# Review of nanobody variants against UPF0102 protein ABA06_03010

The starting design was a 120-residue nanobody that set all three of its CDR loops against the UPF0102 protein ABA06_03010 from the Patescibacteria group. All structures and binding effects described here were predicted by computation, and none was measured.

Target sequence: MNLESFSTKDIGNLGEKVAADYLKKHGFRIIDRNVARKTGELDIIARKGDTLHFIEVKALKRREFPDLERTNDDYDPSDNLHPYKIQKVARTAEWYVAEKDWEGDWQVDGVLVWLRERDGMAKVTYLPQIV

Starting nanobody: EVQLVESGGGLVQPGRSLTLSCAASGFSIRSKAMGWYRQAPGKQRELVAAILLGFTTYIDSVRGRFTISRDNAKNSIYLQMNSLRPEDTALYYCARRKGFYSPSNDVDYWGQGTQVTVSS

The predicted pose of the binder on its target:
Amino acid sequence: MNLESFSTKDIGNLGEKVAADYLKKHGFRIIDRNVARKTGELDIIARKGDTLHFIEVKALKRREFPDLERTNDDYDPSDNLHPYKIQKVARTAEWYVAEKDWEGDWQVDGVLVWLRERDGMAKVTYLPQIV
Amino acid sequence: EVQLVESGGGLVQPGRSLTLSCAASGFSIRSKAMGWYRQAPGKQRELVAAILLGFTTYIDSVRGRFTISRDNAKNSIYLQMNSLRPEDTALYYCARRKGFYSPSNDVDYWGQGTQVTVSS
Repeated sequence: MNLESFSTKDIGNLGEKVAADYLKKHGFRIIDRNVARKTGELDIIARKGDTLHFIEVKALKRREFPDLERTNDDYDPSDNLHPYKIQKVARTAEWYVAEKDWEGDWQVDGVLVWLRERDGMAKVTYLPQIV
Repeated sequence: EVQLVESGGGLVQPGRSLTLSCAASGFSIRSKAMGWYRQAPGKQRELVAAILLGFTTYIDSVRGRFTISRDNAKNSIYLQMNSLRPEDTALYYCARRKGFYSPSNDVDYWGQGTQVTVSS
């Protein structure tokens, strides 16, 4: 499916679906999605073992996938995650942890979903513990 | 049982440095909001610095001189205090905060404190 005519909202929705599928495949259990609070929004909340993961999803429509396999790599994929958004996520996650009386560990992760424009193929970059 | 044990206080000359340590037991500090507080004689206990994950904050009078840090493997937090001044003289407390973004007085557990005295 060609993504050229997809709105920003459509791309975001596709990205979150791809991210959720990726997480389930990699041993995460999805706890909650799209949780809104006064302090911000939490895209995906997932559990793996005894750790609660607050996952910020960024969908990135591109003509070609990035070459993340190069040995001489000046590219840092985490640069696609806005610092102010991550601060909001951490603040909202702290509220969520308190609200649920969660006593275990938790962390904030990023998931970049690269969506190739011409065919809608997806690749995922998982960025654990971005703060 | 939660315990917070501070160490590293002492008497130092102005302009010198000290490192305070706080060893936590009974919980993992990894995803908890933690802080250093101080209480000078005749004054109220005040927040000095706080940490949650990779986020830190400081009161204005210590910004640029003090650094809070965390070592998850040792389950400890630290306060590196550089360029010490007589007005930094206080009893310093380690604390587990209810939240990093909560009011400064919103504390779950206090340590016993370690004395820092800066005197010429």

Residues are numbered sequentially along each chain, not by an antibody scheme. In CDR1, Arg30 and Ser31 lay along a target strand comprising Asp105, Trp106 and Gln107. In CDR2, Leu52, Leu53 and Phe55 covered a largely nonpolar patch formed by target Gln87, Ala90, Trp106 and Val131. In CDR3, Phe100 and Tyr101 met a target helix around Arg91 and Glu94. All mutations were in the nanobody, and each candidate was built from and compared with the baseline, meaning the best design so far.

1. Phe100Asn replaced a CDR3 residue whose backbone hydrogen-bonded to target Glu94. The candidate ranked far worse than the starting design, which remained the baseline, and no reliable binding pose emerged. Asparagine can make the same backbone bond, so that contact does not explain the loss; the ring may have helped shape the loop.

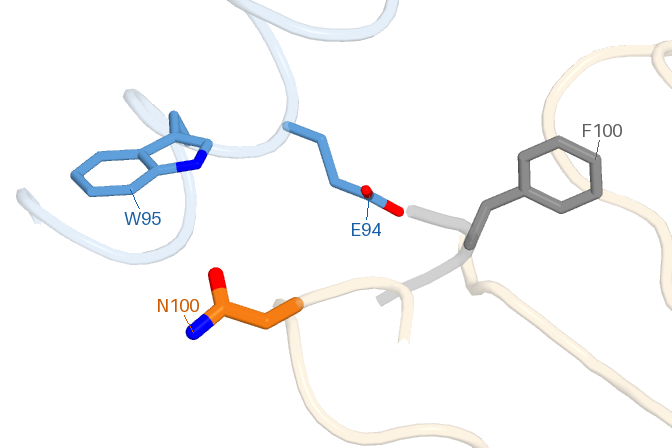
Phe100Asn overlaid on the baseline pose, with the old side chain gray, the new one orange, and target Glu94 and Trp95 blue. Throughout, dashed lines are the polar contacts of just the one model drawn; the text follows the consensus of the predictions, so the two can differ.

2. Ser31Tyr/Lys32Asn changed two CDR1 neighbours. Ser31 had rested against target Asp105 and Trp106, hydrogen-bonding with the latter, while Lys32 had only grazed target Glu103 and Gly104. The modelled interaction became much weaker, and the nanobody could not be placed with confidence. Tyrosine may have crowded the strand, though the two effects were not separated.

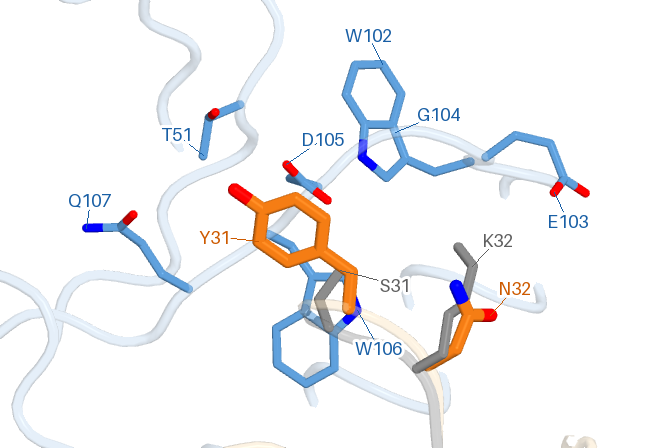
Ser31Tyr/Lys32Asn on the baseline pose, beside target Trp102 through Gln107.

3. Leu52Tyr put an aromatic ring where a CDR2 leucine had leaned on target Trp106. This was expected to reduce affinity sharply. No dependable complex was obtained, plausibly because the longer, rigid side chain did not fit the space beside the tryptophan.

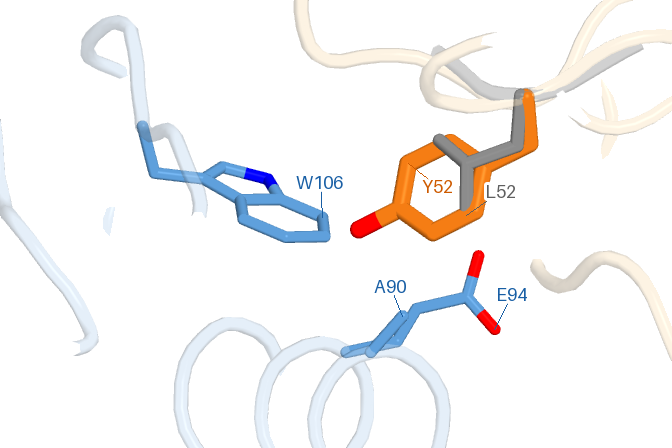
Leu52Tyr overlaid near target Ala90, Glu94 and Trp106.

4. Gly99Asn added a polar side chain at a CDR3 position that had only brushed target Glu94. It ranked far below the baseline and left the binding mode uncertain. The amide may have been shielded from water against the helix without finding a hydrogen-bond partner.

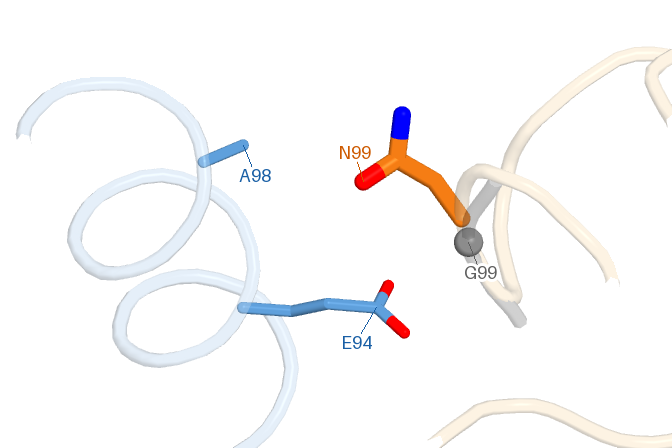
Gly99Asn on the baseline pose, with target Glu94 and Ala98.

5. Ser31Arg/Lys32Asn moved a positive charge one place along CDR1, replacing the serine bonded to target Trp106 and the lysine at the edge of target Glu103 and Gly104. Predicted binding fell steeply, with no settled pose. Crowding at position 31 was again plausible, but losing the lysine could also have contributed.

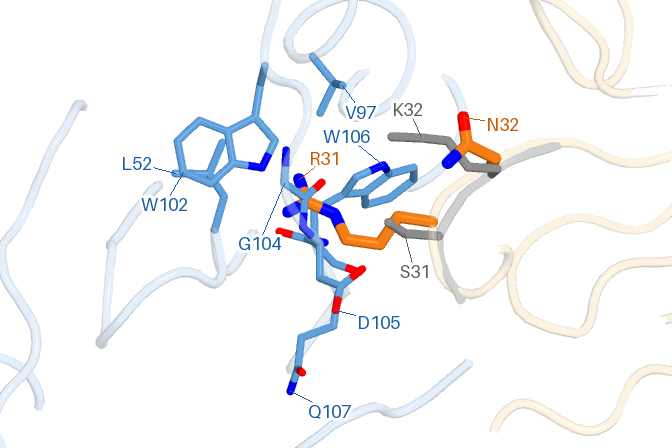
Ser31Arg/Lys32Asn superimposed beside target Trp102 and Gly104 through Gln107.

6. Gly54Tyr introduced a large side chain at a CDR2 glycine in faint contact with target Val131. The result was a far weaker modelled interaction and no trustworthy placement. Glycine permits backbone angles that other residues resist, so the mutation may have distorted the turn between nanobody Leu53 and Phe55.

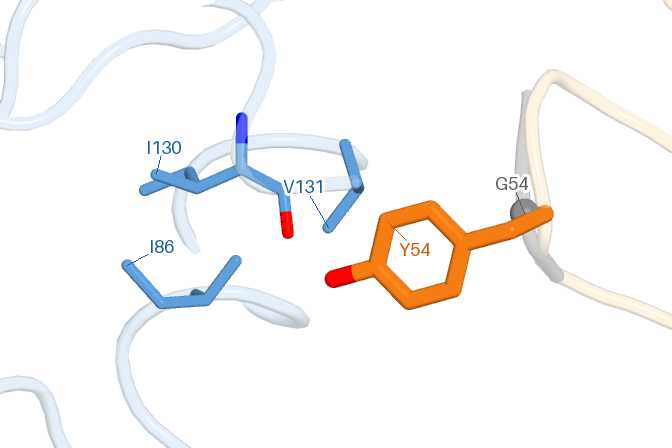
Gly54Tyr overlaid near target Ile86, Ile130 and Val131.

7. Ser31Arg, on its own, replaced the serine nestled against target Asp105 and Trp106. This candidate ranked far worse, and its contacts could not be assigned reliably. Arginine was therefore enough to cause a large predicted loss with Lys32 intact. A small residue probably let CDR1 approach closely enough to hydrogen-bond with the target backbone.

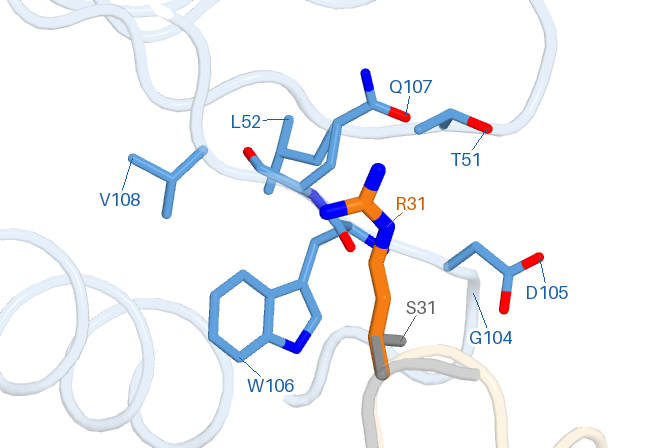
Ser31Arg on the baseline pose, alongside target Gly104 through Val108.

8. Tyr101Asn exchanged a ring for a short amide in CDR3. The tyrosine had lain against target Arg91 and made a backbone hydrogen bond to target Glu94. Expected affinity dropped greatly, and no convincing pose remained. Asparagine probably could not replace the broad surface that the ring had offered the arginine.

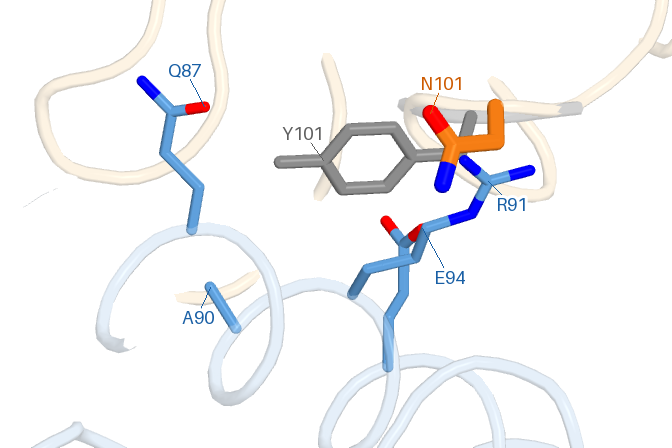
Tyr101Asn overlaid among target Gln87, Ala90, Arg91 and Glu94.

9. Leu53Gly removed the CDR2 side chain that had spanned target Trp106 and Val131. The modelled interaction weakened severely, leaving the complex poorly defined. The likely cost was lost hydrophobic contact, perhaps compounded by the flexibility of two consecutive glycines.

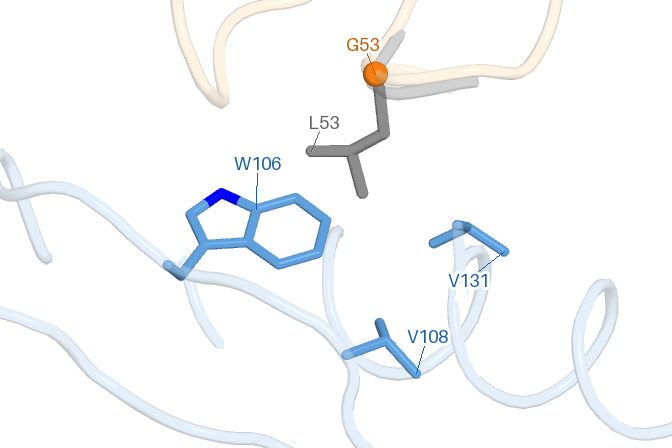
Leu53Gly on the baseline pose, with target Trp106, Val108 and Val131.

10. Ser31Met/Leu53Tyr enlarged two residues that had both touched target Trp106, the serine also meeting target Asp105 and the leucine target Val131. The pair ranked worse than the baseline and gave no reliable pose. Either larger side chain might have crowded the tryptophan. The contacts did not explain why the loss was milder than with the earlier Ser31 candidates.

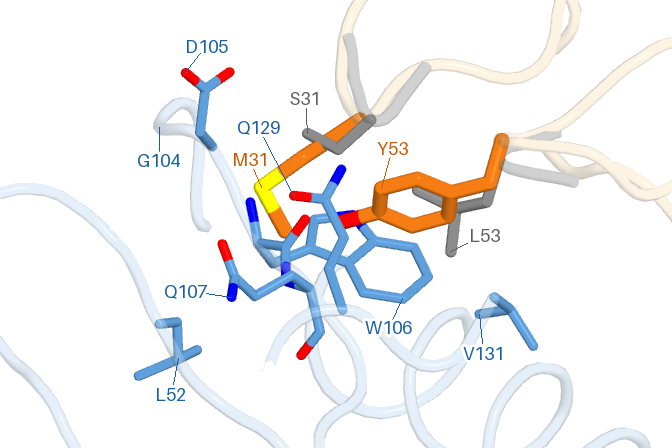
Ser31Met/Leu53Tyr superimposed near target Asp105, Trp106, Gln107, Gln129 and Val131.

11. Ser28Asn/Gly54Ser altered two marginal contacts, with target Asp105 and Val131 respectively. Binding was predicted to be much weaker, and the nanobody's position became uncertain. A need for glycine in the CDR2 turn would fit both this result and Gly54Tyr, although Ser28Asn could have shared the blame.

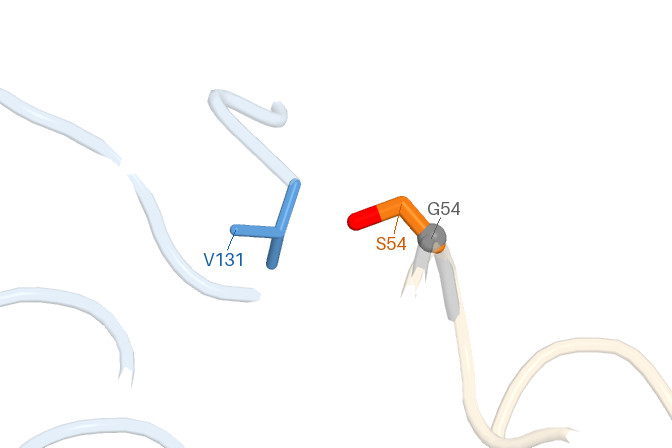
Gly54Ser overlaid next to target Val131.

12. Arg30Glu reversed the charge of a CDR1 residue that had formed a salt bridge with target Asp105 and a hydrogen bond with target Gln107. It fell far behind the baseline in the ranking, without a credible pose. Glutamate presumably turned attraction to the aspartate into repulsion.

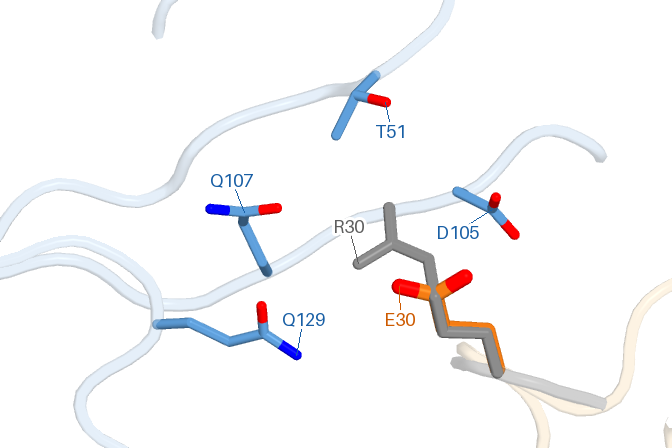
Arg30Glu on the baseline pose, with target Thr51, Asp105, Gln107 and Gln129.

13. Ser31Tyr/Gly99Arg replaced the serine bonded to target Trp106 and the glycine that skimmed target Glu94. A large reduction in affinity was predicted. With no dependable structure, there was no evidence of a salt bridge from the new arginine to that glutamate. Bulk at position 31 could have accounted for the loss, leaving the effect of Gly99Arg unknown.

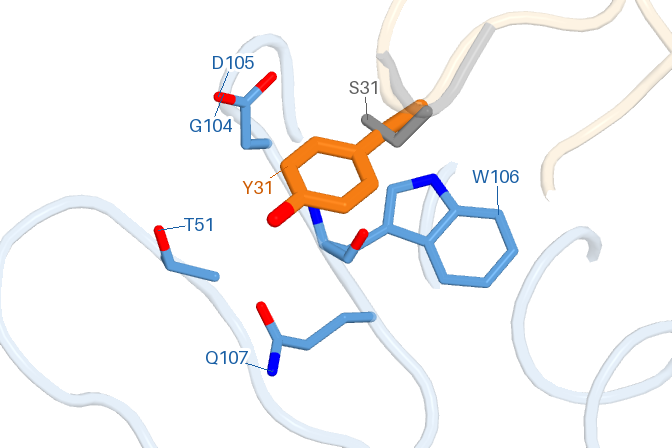
Ser31Tyr overlaid beside target Thr51 and Gly104 through Gln107.

14. Ser31Leu/Gly54Trp placed hydrophobic side chains at the serine adjoining target Asp105 and Trp106 and at the glycine just reaching target Val131. The modelled interaction was far weaker, and no clear binding mode emerged. Both positions had already fared badly when enlarged singly, so strand crowding and turn strain were each plausible.

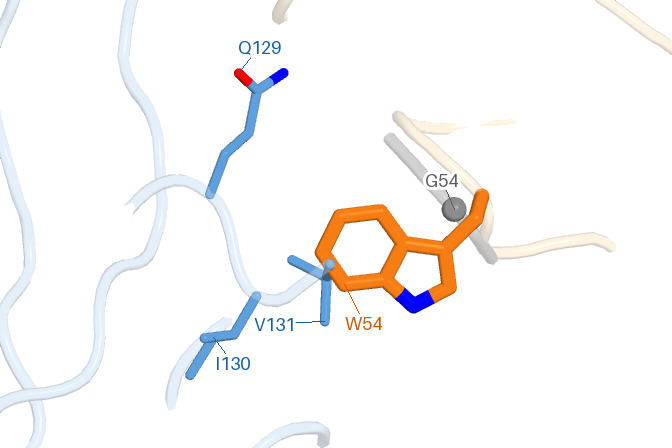
Gly54Trp superimposed near target Gln129, Ile130 and Val131.

15. Ser28Gly/Phe100Trp trimmed a serine in slight contact with target Asp105 and enlarged the residue whose backbone bonded to target Glu94. The candidate ranked much worse and could not be positioned reliably. The original contacts offered no clear explanation; a looser CDR1 or an ill-fitting ring in CDR3 might have been responsible.

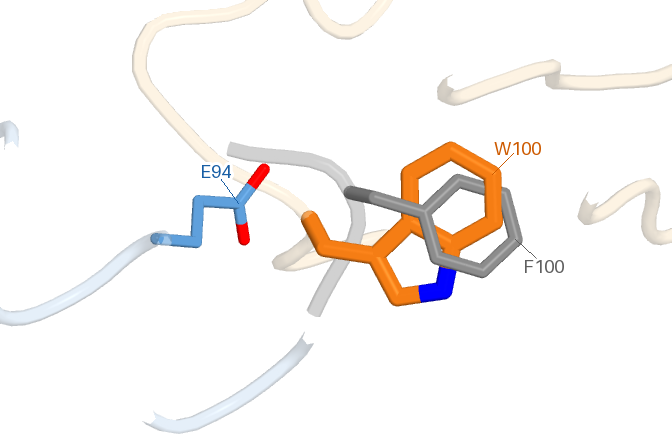
Phe100Trp on the baseline pose, next to target Glu94.

16. Tyr101Phe removed only the hydroxyl from the residue that rested on target Arg91 and bonded through its backbone to target Glu94. The modelled interaction became far stronger, and this candidate became the baseline. Phe101 kept both contacts and also packed against target Gln87 and Ala90. Without a hydroxyl needing room and a polar partner, the ring could probably settle closer to the helix.

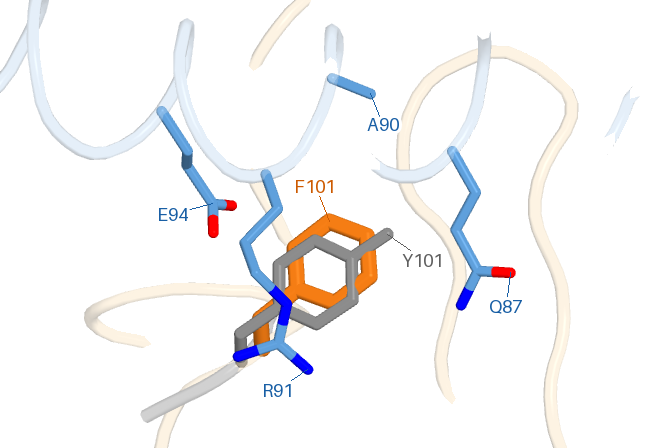
Tyr101Phe with target Gln87, Ala90, Arg91 and Glu94.

17. Lys32Arg/Gly99Leu, made with Phe101 in place, changed the lysine that grazed target Glu103 and Gly104 and the glycine that brushed target Glu94. The pair was expected to enhance affinity, and both mutations joined the baseline. Arg32 formed a salt bridge with target Glu103, while Leu99 lay against target Glu94 and Trp95. Nanobody Leu52 and Phe101 also gained packing against target Glu94. Arginine's reach and leucine's nonpolar surface may both have helped, but neither was tested alone.

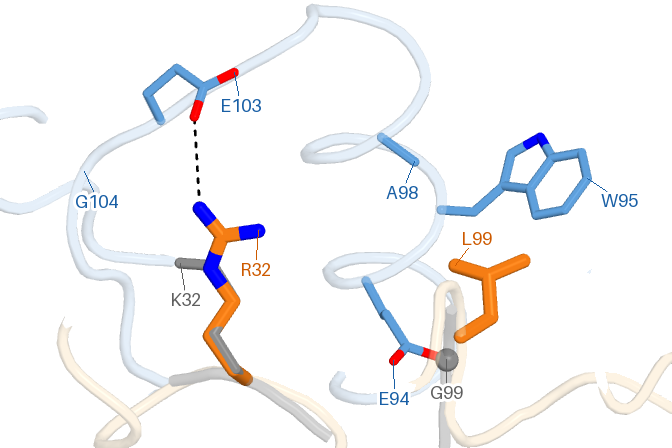
Lys32Arg/Gly99Leu with target Glu94, Trp95, Ala98, Glu103 and Gly104.

18. Phe101Ser substituted a small polar residue for the ring that now contacted target Gln87, Ala90, Arg91 and Glu94. It ranked far worse, so the baseline kept Phe101. No reliable pose was found. As with asparagine here, losing the ring's packing against the helix was the likely cause.

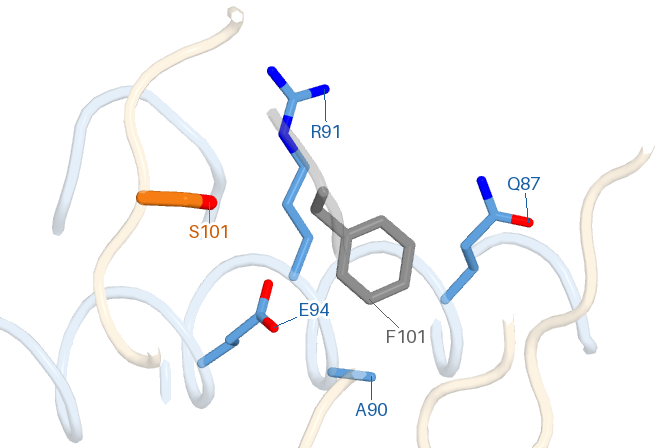
Phe101Ser overlaid among target Gln87, Ala90, Arg91 and Glu94.

The best design overall was candidate 17, carrying Lys32Arg/Gly99Leu/Tyr101Phe. It ranked far better than the starting nanobody, and its interface was predicted with confidence.

Final nanobody: EVQLVESGGGLVQPGRSLTLSCAASGFSIRSRAMGWYRQAPGKQRELVAAILLGFTTYIDSVRGRFTISRDNAKNSIYLQMNSLRPEDTALYYCARRKLFFSPSNDVDYWGQGTQVTVSS

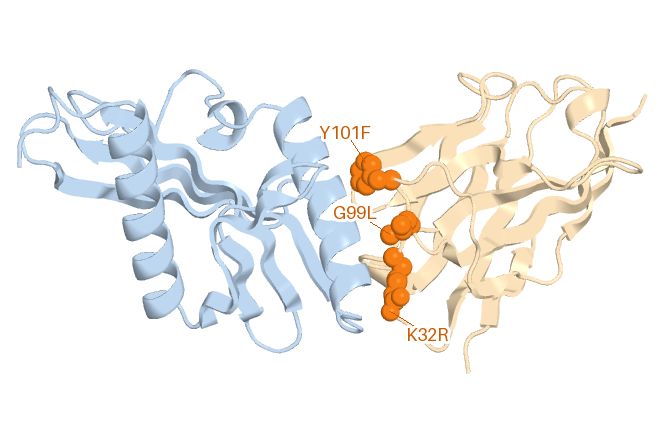
The final complex, with the target pale blue, the nanobody pale orange and the side chains from Lys32Arg/Gly99Leu/Tyr101Phe as orange spheres.

Along the target helix, the predictions favored nonpolar side chains in CDR3. The clearest preference was for phenylalanine at position 101, which far outranked tyrosine, while small polar residues there did very poorly. Phe100 was best retained, although its modelled contact ran through the backbone. Leucine at position 99, against target Glu94 and Trp95, was favored in combination with Arg32, whereas asparagine at 99 was strongly disfavored.

At the target strand and its adjoining acidic loop, the predictions favored a small residue between two positive charges: Arg30 paired with target Asp105, Ser31 hydrogen-bonded to target Trp106, and Arg32 paired with target Glu103. In CDR2, they favored Leu52 and Leu53 against target Trp106, followed by glycine at 54. Nanobody Phe55 covered target Gln87, Ala90 and Val131 but was never varied. The changes to avoid in these two loops, on the computed evidence, were a negative charge at 30, bulk at 31 or 54, tyrosine at 52 and removal of the side chain at 53.